Interviewer: One arginine on a target helix is both paired with an acid and hemmed in by hydrophobic side chains from a 65-residue minibinder. The target is a Metanogen output domain-containing protein from a Chloroflexota bacterium.

Target: MSQPERSGRGRPALLFALTERADSVFPKRYGQLATMVLQEVQEMGGPEALDEVFARVAARHASAIERDFAGLGFDEKLNRVVSWIGRAGTLVEQSESPEGVKVTIHNCPFRNTALKFPQVCTITPQLISRLTGAPVSQSDSIHRHDPYCSFVVQRPTDP

Starting binder: SSPEEKEVEEIIAFAEKLIKEGLTLAEIVRKVQKEFGLEDFSPKETLILVNFISAVMQEYNFFNQ

The predicted pose of the binder on its target:
């Protein structure tokens, strides 16, 4: 009759190796340094300085790729920026909603930084807004204890 | 090196080729799962793989790739 064969479950040694190698591939200390720098920025110039830093980060990234967006319609612009986010190593999804297109990020690269400096969460909506030309608002946020980050991108033809 | 470390190196090399081709994290994870016979991973095991591939992509891209 049916026989239990080797289970396809659990490759504990492989999973351990992947976990251990992940930190050596992209050290967590990079985020730790960023957090230390942001603390000093806040102490030197208050929350307005933090806001300015993140606006400049978003603008610089948008400027670096915005030429590729010239002449595209809204849907293609949004698809392109979402693809860019996914190519950066982020698990990103989009879906329709009554208010526009909802973009959800499940493994935010700024997660640890956002817990201490929630202003970092403004980078992504500013980037999307600059590249698509559309207003963007934040729907869910990890600094408000949501399990993921999400943004609503308003289609530009709405009156 | 161990067989596991060799498999990890093969996964990295395979993922880096896909990064050069412009694939997203989700696409790369799926292709790695097929290539290395990892489609039967549980959700928890899949998350470990997702986090690993994300780290490889972040190092490779460093926002200037």
């Amino acid at each position: 009759m049916s026989q239990p064969e080797r289970s396809g479950r659990g490759r504990p040694a492989l999973l351990f190796a992947l976990t251990e190698r992940a930190d050596s591939v992209f050290p967590k200390r990079y985020g730790q340094l960023a957090t230390m720098v942001l603390q000093e920025v806040q102490e030197m110039g208050g929350p307005e300085a933090l806001d300015e830093v993140f606006a400049r980060v978003a603008a610089r990234h948008a400027s670096a790729i915005e030429r590729d967006f010239a002449g595209l319609g809204f849907d293609e612009k949004l698809n392109r920026v979402v693809s860019w986010i996914g190519r950066a190593g982020t698990l990103v999804e989009q879906s329709e909603s009554p208010e526009g297109v909802k973009v959800t990020i499940h493994n935010c690269p700024f997660r640890n930084t956002a817990l201490k400096f929630p202003q970092v969460c403004t980078i992504t909506p500013q980037l999307i807004s600059r590249l698509t030309g559309a207003p963007v608002s934040q729907s869910d946020s990890i600094h408000r204890h949501d399990p993921y980050c999400s943004f609503v991108v308003q289609r530009p033809t709405d009156p | 090196s161990s067989p596991e470390e060799k498999e990890v190196e093969e996964i990295i090399a395979f993922a880096e080729k896909l990064i050069k081709e412009g694939l997203t994290l989700a696409e790369i994870v799926r292709k790695v799962q097929k290539e290395f016979g990892l489609e039967d991973f549980s959700p928890k095991e899949t998350l470990i793989l997702v986090n690993f591939i994300s780290a490889v992509m972040q190092e490779y891209n460093f926002f200037n790739q």

How are they arranged?

Designer: That arginine is the target's R21. The binder's first and third helices lie against its helix, while the second meets the backbone at target G86. All structures and binding changes here are computed predictions, not measurements.

Interviewer: Suppose the binder carries F41Y and F52Y. Does it become a poorer binder?

Designer: Yes, far poorer in the prediction. F41 rests on target R11 and L15, and F52 on target L18, R21 and A22. With the tyrosines, no reliable bound arrangement emerges, so I can only infer that an added hydroxyl is hard to accommodate.

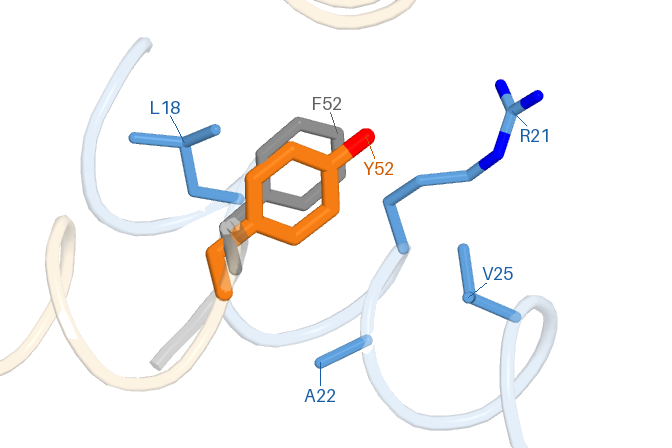
Binder F52Y beside target L18, R21, A22 and V25, with the old side chain gray, the new orange and the target blue. In every panel, a dashed line is a polar contact in that particular model; some don't hold up in repeat predictions, and the text doesn't count them.

Interviewer: After I48R and E59D, does it bind more or less avidly?

Designer: Much less avidly, the prediction says. R48 still meets target L15, but puts a charge against a leucine, a plausible cost. D59 keeps target V25 and adds F26, which binder Q58 loses.

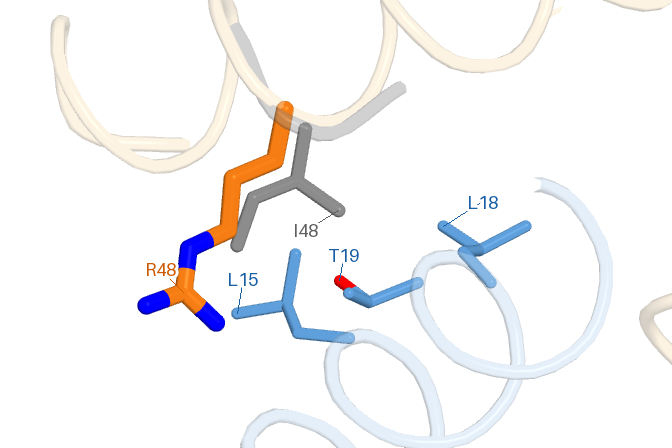
Binder I48R with target L15, L18 and T19.

Interviewer: Is the T24A, F41L variant a stronger binder?

Designer: No, it is predicted to be weaker. A24 retains target G86 and adds R87, but L41 loses target L15 and only grazes R11. Leucine may be too small to replace the ring. We keep the starting design.

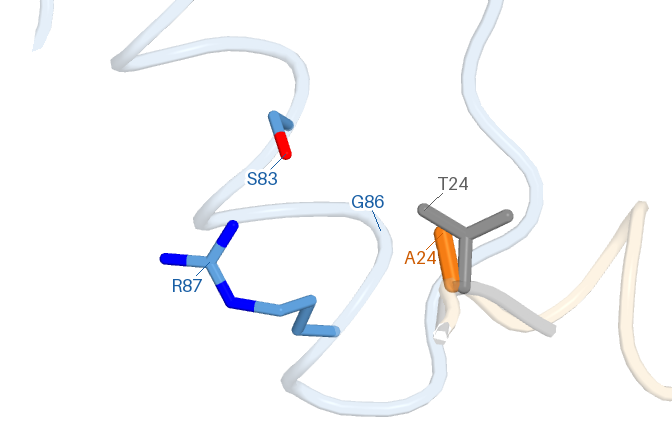
Binder T24A with target S83, G86 and R87.

Interviewer: Would G37N with Q58M make it poorer?

Designer: No, better by prediction, and this becomes the current lead. Loop residue 37 goes from no lasting contact to brushing target R6. On the third helix, M58 keeps target F26 and adds P109, nonpolar rings that should suit methionine. Binder N51 also gains a hydrogen bond to target N107, so the credit is unresolved.

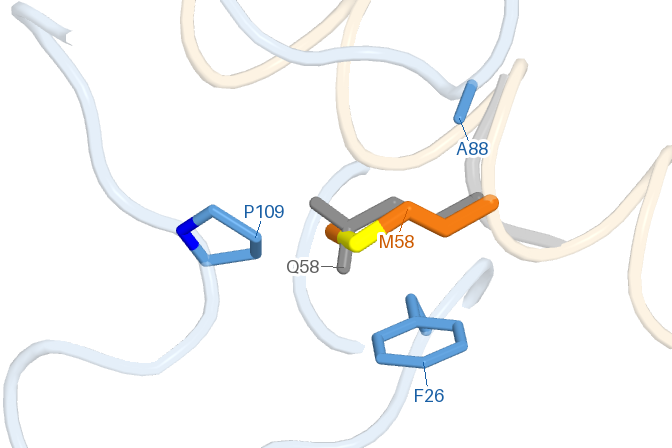
Binder Q58M with target F26, A88 and P109.

Interviewer: After A55S and E59K, is binding more or less avid?

Designer: More avid, as modelled, and both carry forward. The contacts explain little: S55 trades packing on target A22 for light touches there and at V25 and F26, and K59 stays on target V25. Binder F63 newly meets target Y30, which may help.

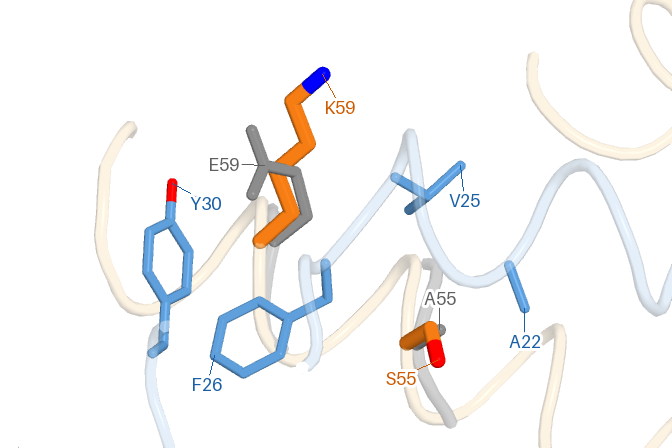
Binder A55S and E59K with target A22, V25, F26 and Y30.

Interviewer: Is the F36L, V50T variant stronger?

Designer: No, it is expected to bind about as well, so the current lead stays. Residue 36 has no steady target contact either way. V50 lies against target L91 and N107, whereas T50 just skims L91, suggesting that this packing is dispensable.

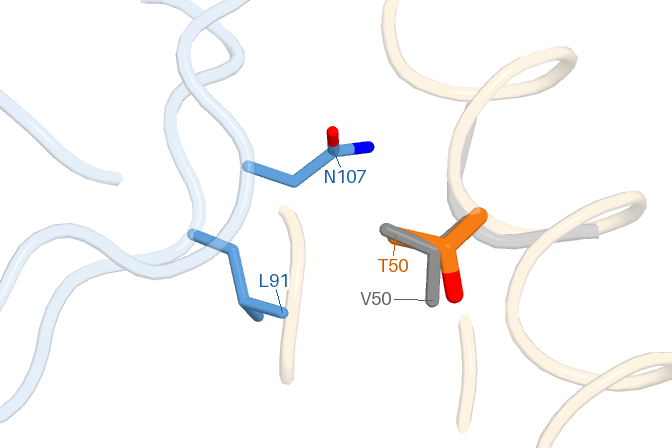
Binder V50T with target L91 and N107.

Interviewer: Suppose L49E and K59Q are present. Is it poorer?

Designer: No, about as good in the prediction, and neither is kept. Residue 49 gives up only a faint touch on target L18. Q59 rests on target V25 as lysine does, so a positive charge seems unnecessary there.

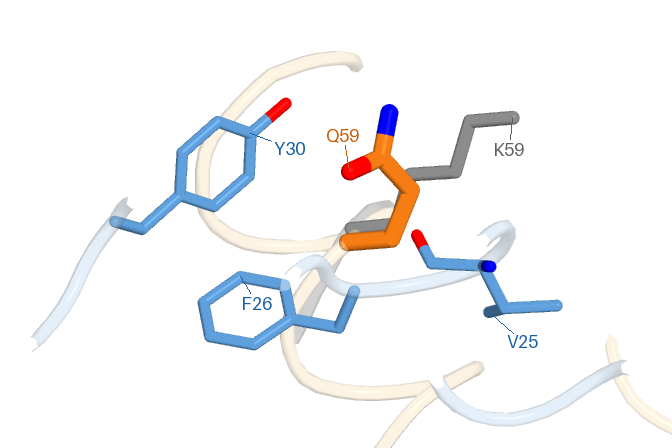
Binder K59Q with target V25, F26 and Y30.

Interviewer: Do E4D and S54V leave it more or less avid?

Designer: Less avid, the prediction suggests. D4 keeps target A13 and L14 and gains a salt bridge to R11. But valine lacks the hydroxyl with which S54 bonds to the backbone of target G89, and binder N61 loses its bond to target R87's backbone. Those losses probably outweigh the gain.

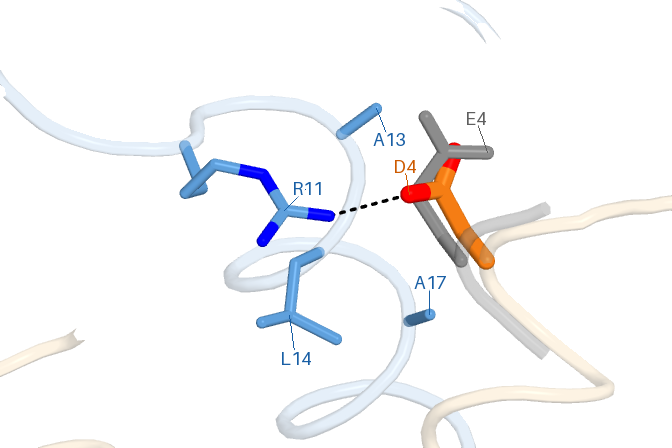
Binder E4D with target R11, A13, L14 and A17.

Interviewer: Is the I11W, F52Q variant stronger?

Designer: No, its predicted binding is far weaker. W11 turns a slight touch on target L18 into packing on L14 and L18. Q52 keeps phenylalanine's neighbours and bonds to target A22's backbone. However, binder I48 loses target L15, and binder F63 loses target Y30. A polar amide may suit this largely greasy patch poorly, or the tryptophan may shift the fit.

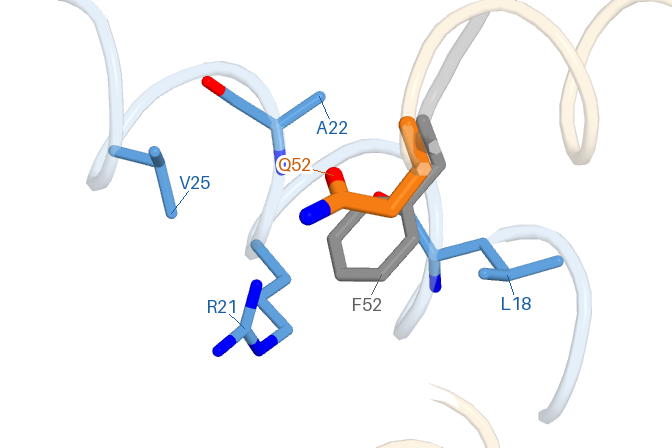
Binder F52Q with target L18, R21, A22 and V25.

Interviewer: Would N61M and F63V make it poorer?

Designer: No, computed binding is about the same, and the current lead stands. M61 exchanges the hydrogen bond to target R87's backbone for packing on A88, while V63 lets go of target Y30. Either these contacts matter little or the effects cancel.

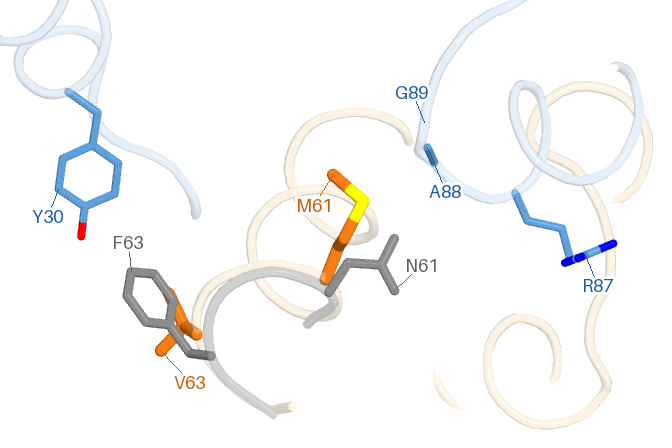
Binder N61M and F63V with target Y30, R87, A88 and G89.

Interviewer: After F41K and F52M, does it bind more or less avidly?

Designer: Less avidly, as modelled. K41 comes away from target L15, perhaps repelled by the target's nearby R11. M52 holds target L18 and A22 but loses R21, whose long side chain a flat ring may cover better.

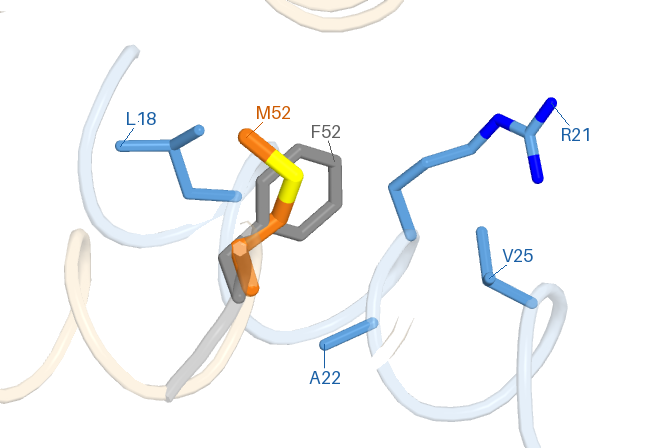
Binder F52M with target L18, R21, A22 and V25.

Interviewer: Is the S55A, N61F variant stronger?

Designer: Yes, stronger in the prediction, making it the current lead. The restored A55 packs against target A22 and V25, which serine only brushes. Binder F61 gives up the bond to target R87 and settles against the target's H61, W84 and A88. Aromatic packing is an appealing explanation, though the alanine may contribute too.

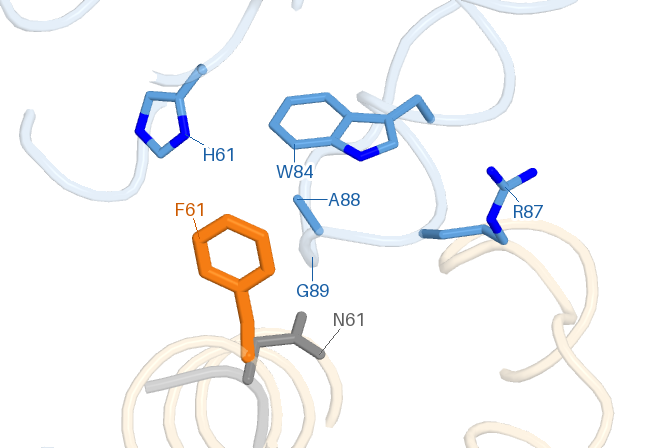
Binder N61F with target H61, W84, R87, A88 and G89.

Interviewer: Suppose it has E7S and F62N. Is it poorer?

Designer: Yes, far poorer by prediction. S7 scarcely reaches target L14, where glutamate packs. F62 lies against target F26 and F110, but asparagine holds neither. Binder F61 also loses target H61, and binder F63 loses target Y30, so the whole aromatic end of the helix appears to loosen.

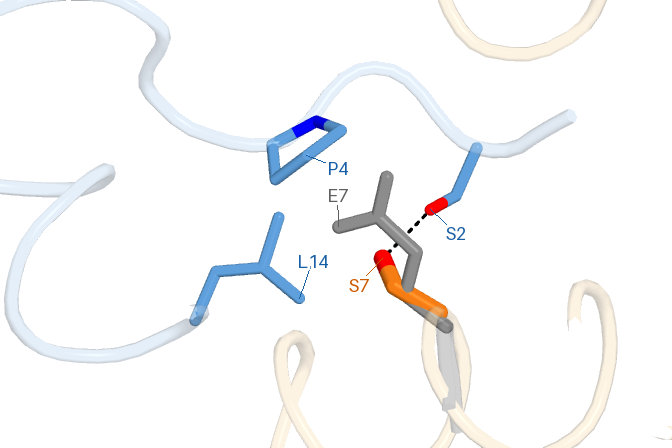
Binder E7S with target S2, P4 and L14.

Interviewer: With A26V and M58W, is it more or less avid?

Designer: Apparently neither; predicted binding looks unchanged, so they are left behind. Binder residue 26 grazes target L91 either way. W58 keeps target F26 and P109, adds G89, N107 and C108, and bonds to G89's backbone. The contacts don't explain why that brings no gain.

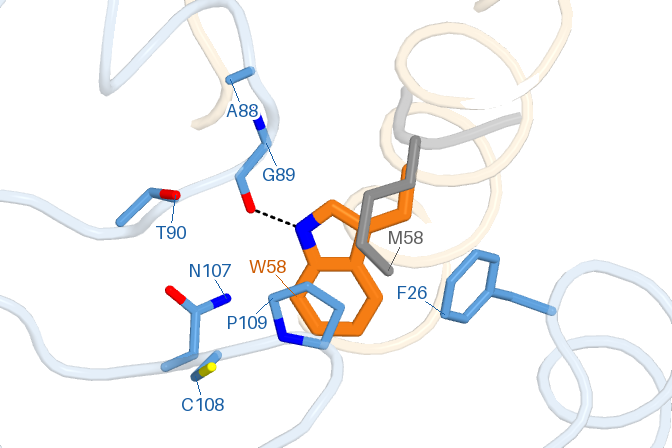
Binder M58W with target F26, A88, G89, T90, N107, C108 and P109.

Interviewer: Is the E4M, E9R variant stronger?

Designer: No, it is predicted to be weaker. M4 keeps target A13 and L14 but loses a hydrogen bond to the backbone of target R9. At binder position 9, the salt bridge to target R21 gives way to a glancing contact between like charges, which probably hurts.

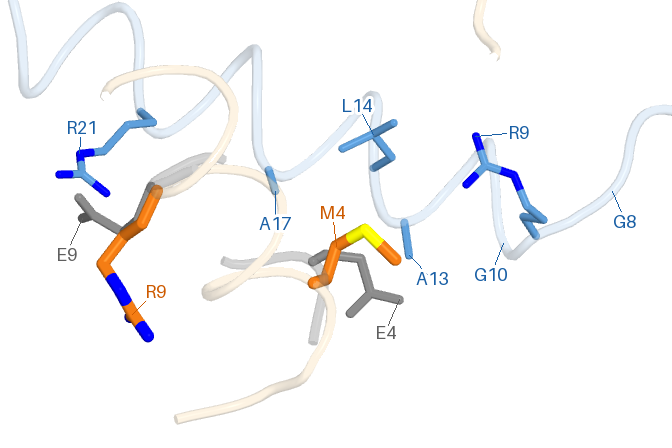
Binder E4M and E9R with target G8, R9, G10, A13, L14, A17 and R21.

Interviewer: Would T24Y and K59S make it poorer?

Designer: Yes, much poorer, as computed. Y24 shifts from target S83 and G86 to G86 and R87, and its bulk may disturb the backbone hydrogen bond between binder L25 and target G86. The short S59 only brushes target V25 and F26, where lysine packs on V25. Either could be responsible.

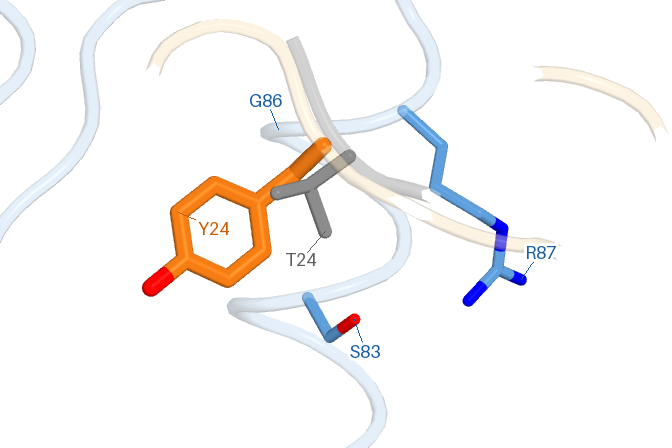
Binder T24Y with target S83, G86 and R87.

Interviewer: After L23I and F36Y, does it bind more or less avidly?

Designer: Neither, going by the prediction, and the current lead stays. Residue 23 skims target R87 before and after. Y36, previously without steady contact, gains a backbone hydrogen bond with target R6. Binder E7 pairs with that arginine but leaves target L14, possibly an even trade.

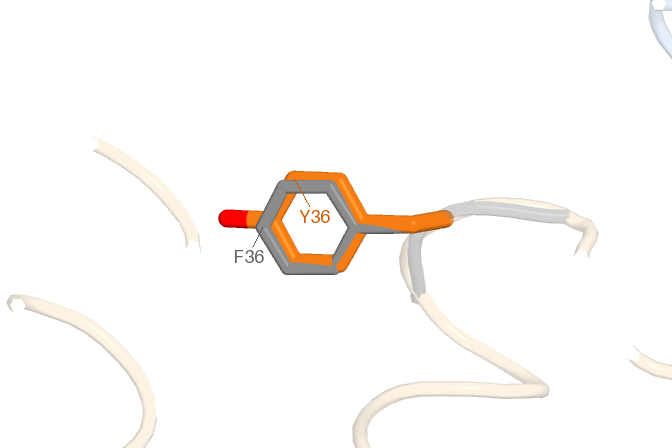
Binder F36Y, with no target residue close enough to be drawn.

Interviewer: Which design comes out best?

Designer: The one from the S55A, N61F step, which carries G37N, Q58M, E59K and N61F relative to the start. It is predicted to bind far better, with a confidently modelled interface.

Final binder: SSPEEKEVEEIIAFAEKLIKEGLTLAEIVRKVQKEFNLEDFSPKETLILVNFISAVMMKYFFFNQ

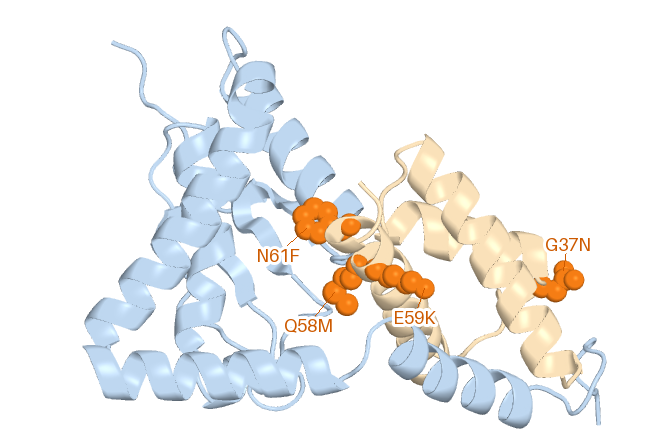
The final complex, target pale blue and binder pale orange, with side chains that differ from the start as orange spheres.

Interviewer: What does this target want from a binder?

Designer: Changes come in pairs, so individual roles are inferences, but the predictions favor hydrophobic cover along the target's helix: binder F41 and I48 on its L15, and binder F52 across its L18, R21 and A22. Toward the binder's end, they favor nonpolar M58 on target F26 and P109, aromatic F61 by target W84, and aromatic F62 on target F26 and F110.

They also favor acidic binder E9 opposite target R21, binder S54's hydroxyl on target G89's backbone, and threonine at binder position 24, beside the L25 backbone bond. Binder position 59 seems to suit a long side chain, lysine or glutamine, over target V25.

The predictions argue against replacing binder F41 or F52, even with tyrosine, against charge at binder position 48, and against small polar residues in place of F62. Extra contacts alone are no guarantee of better predicted binding.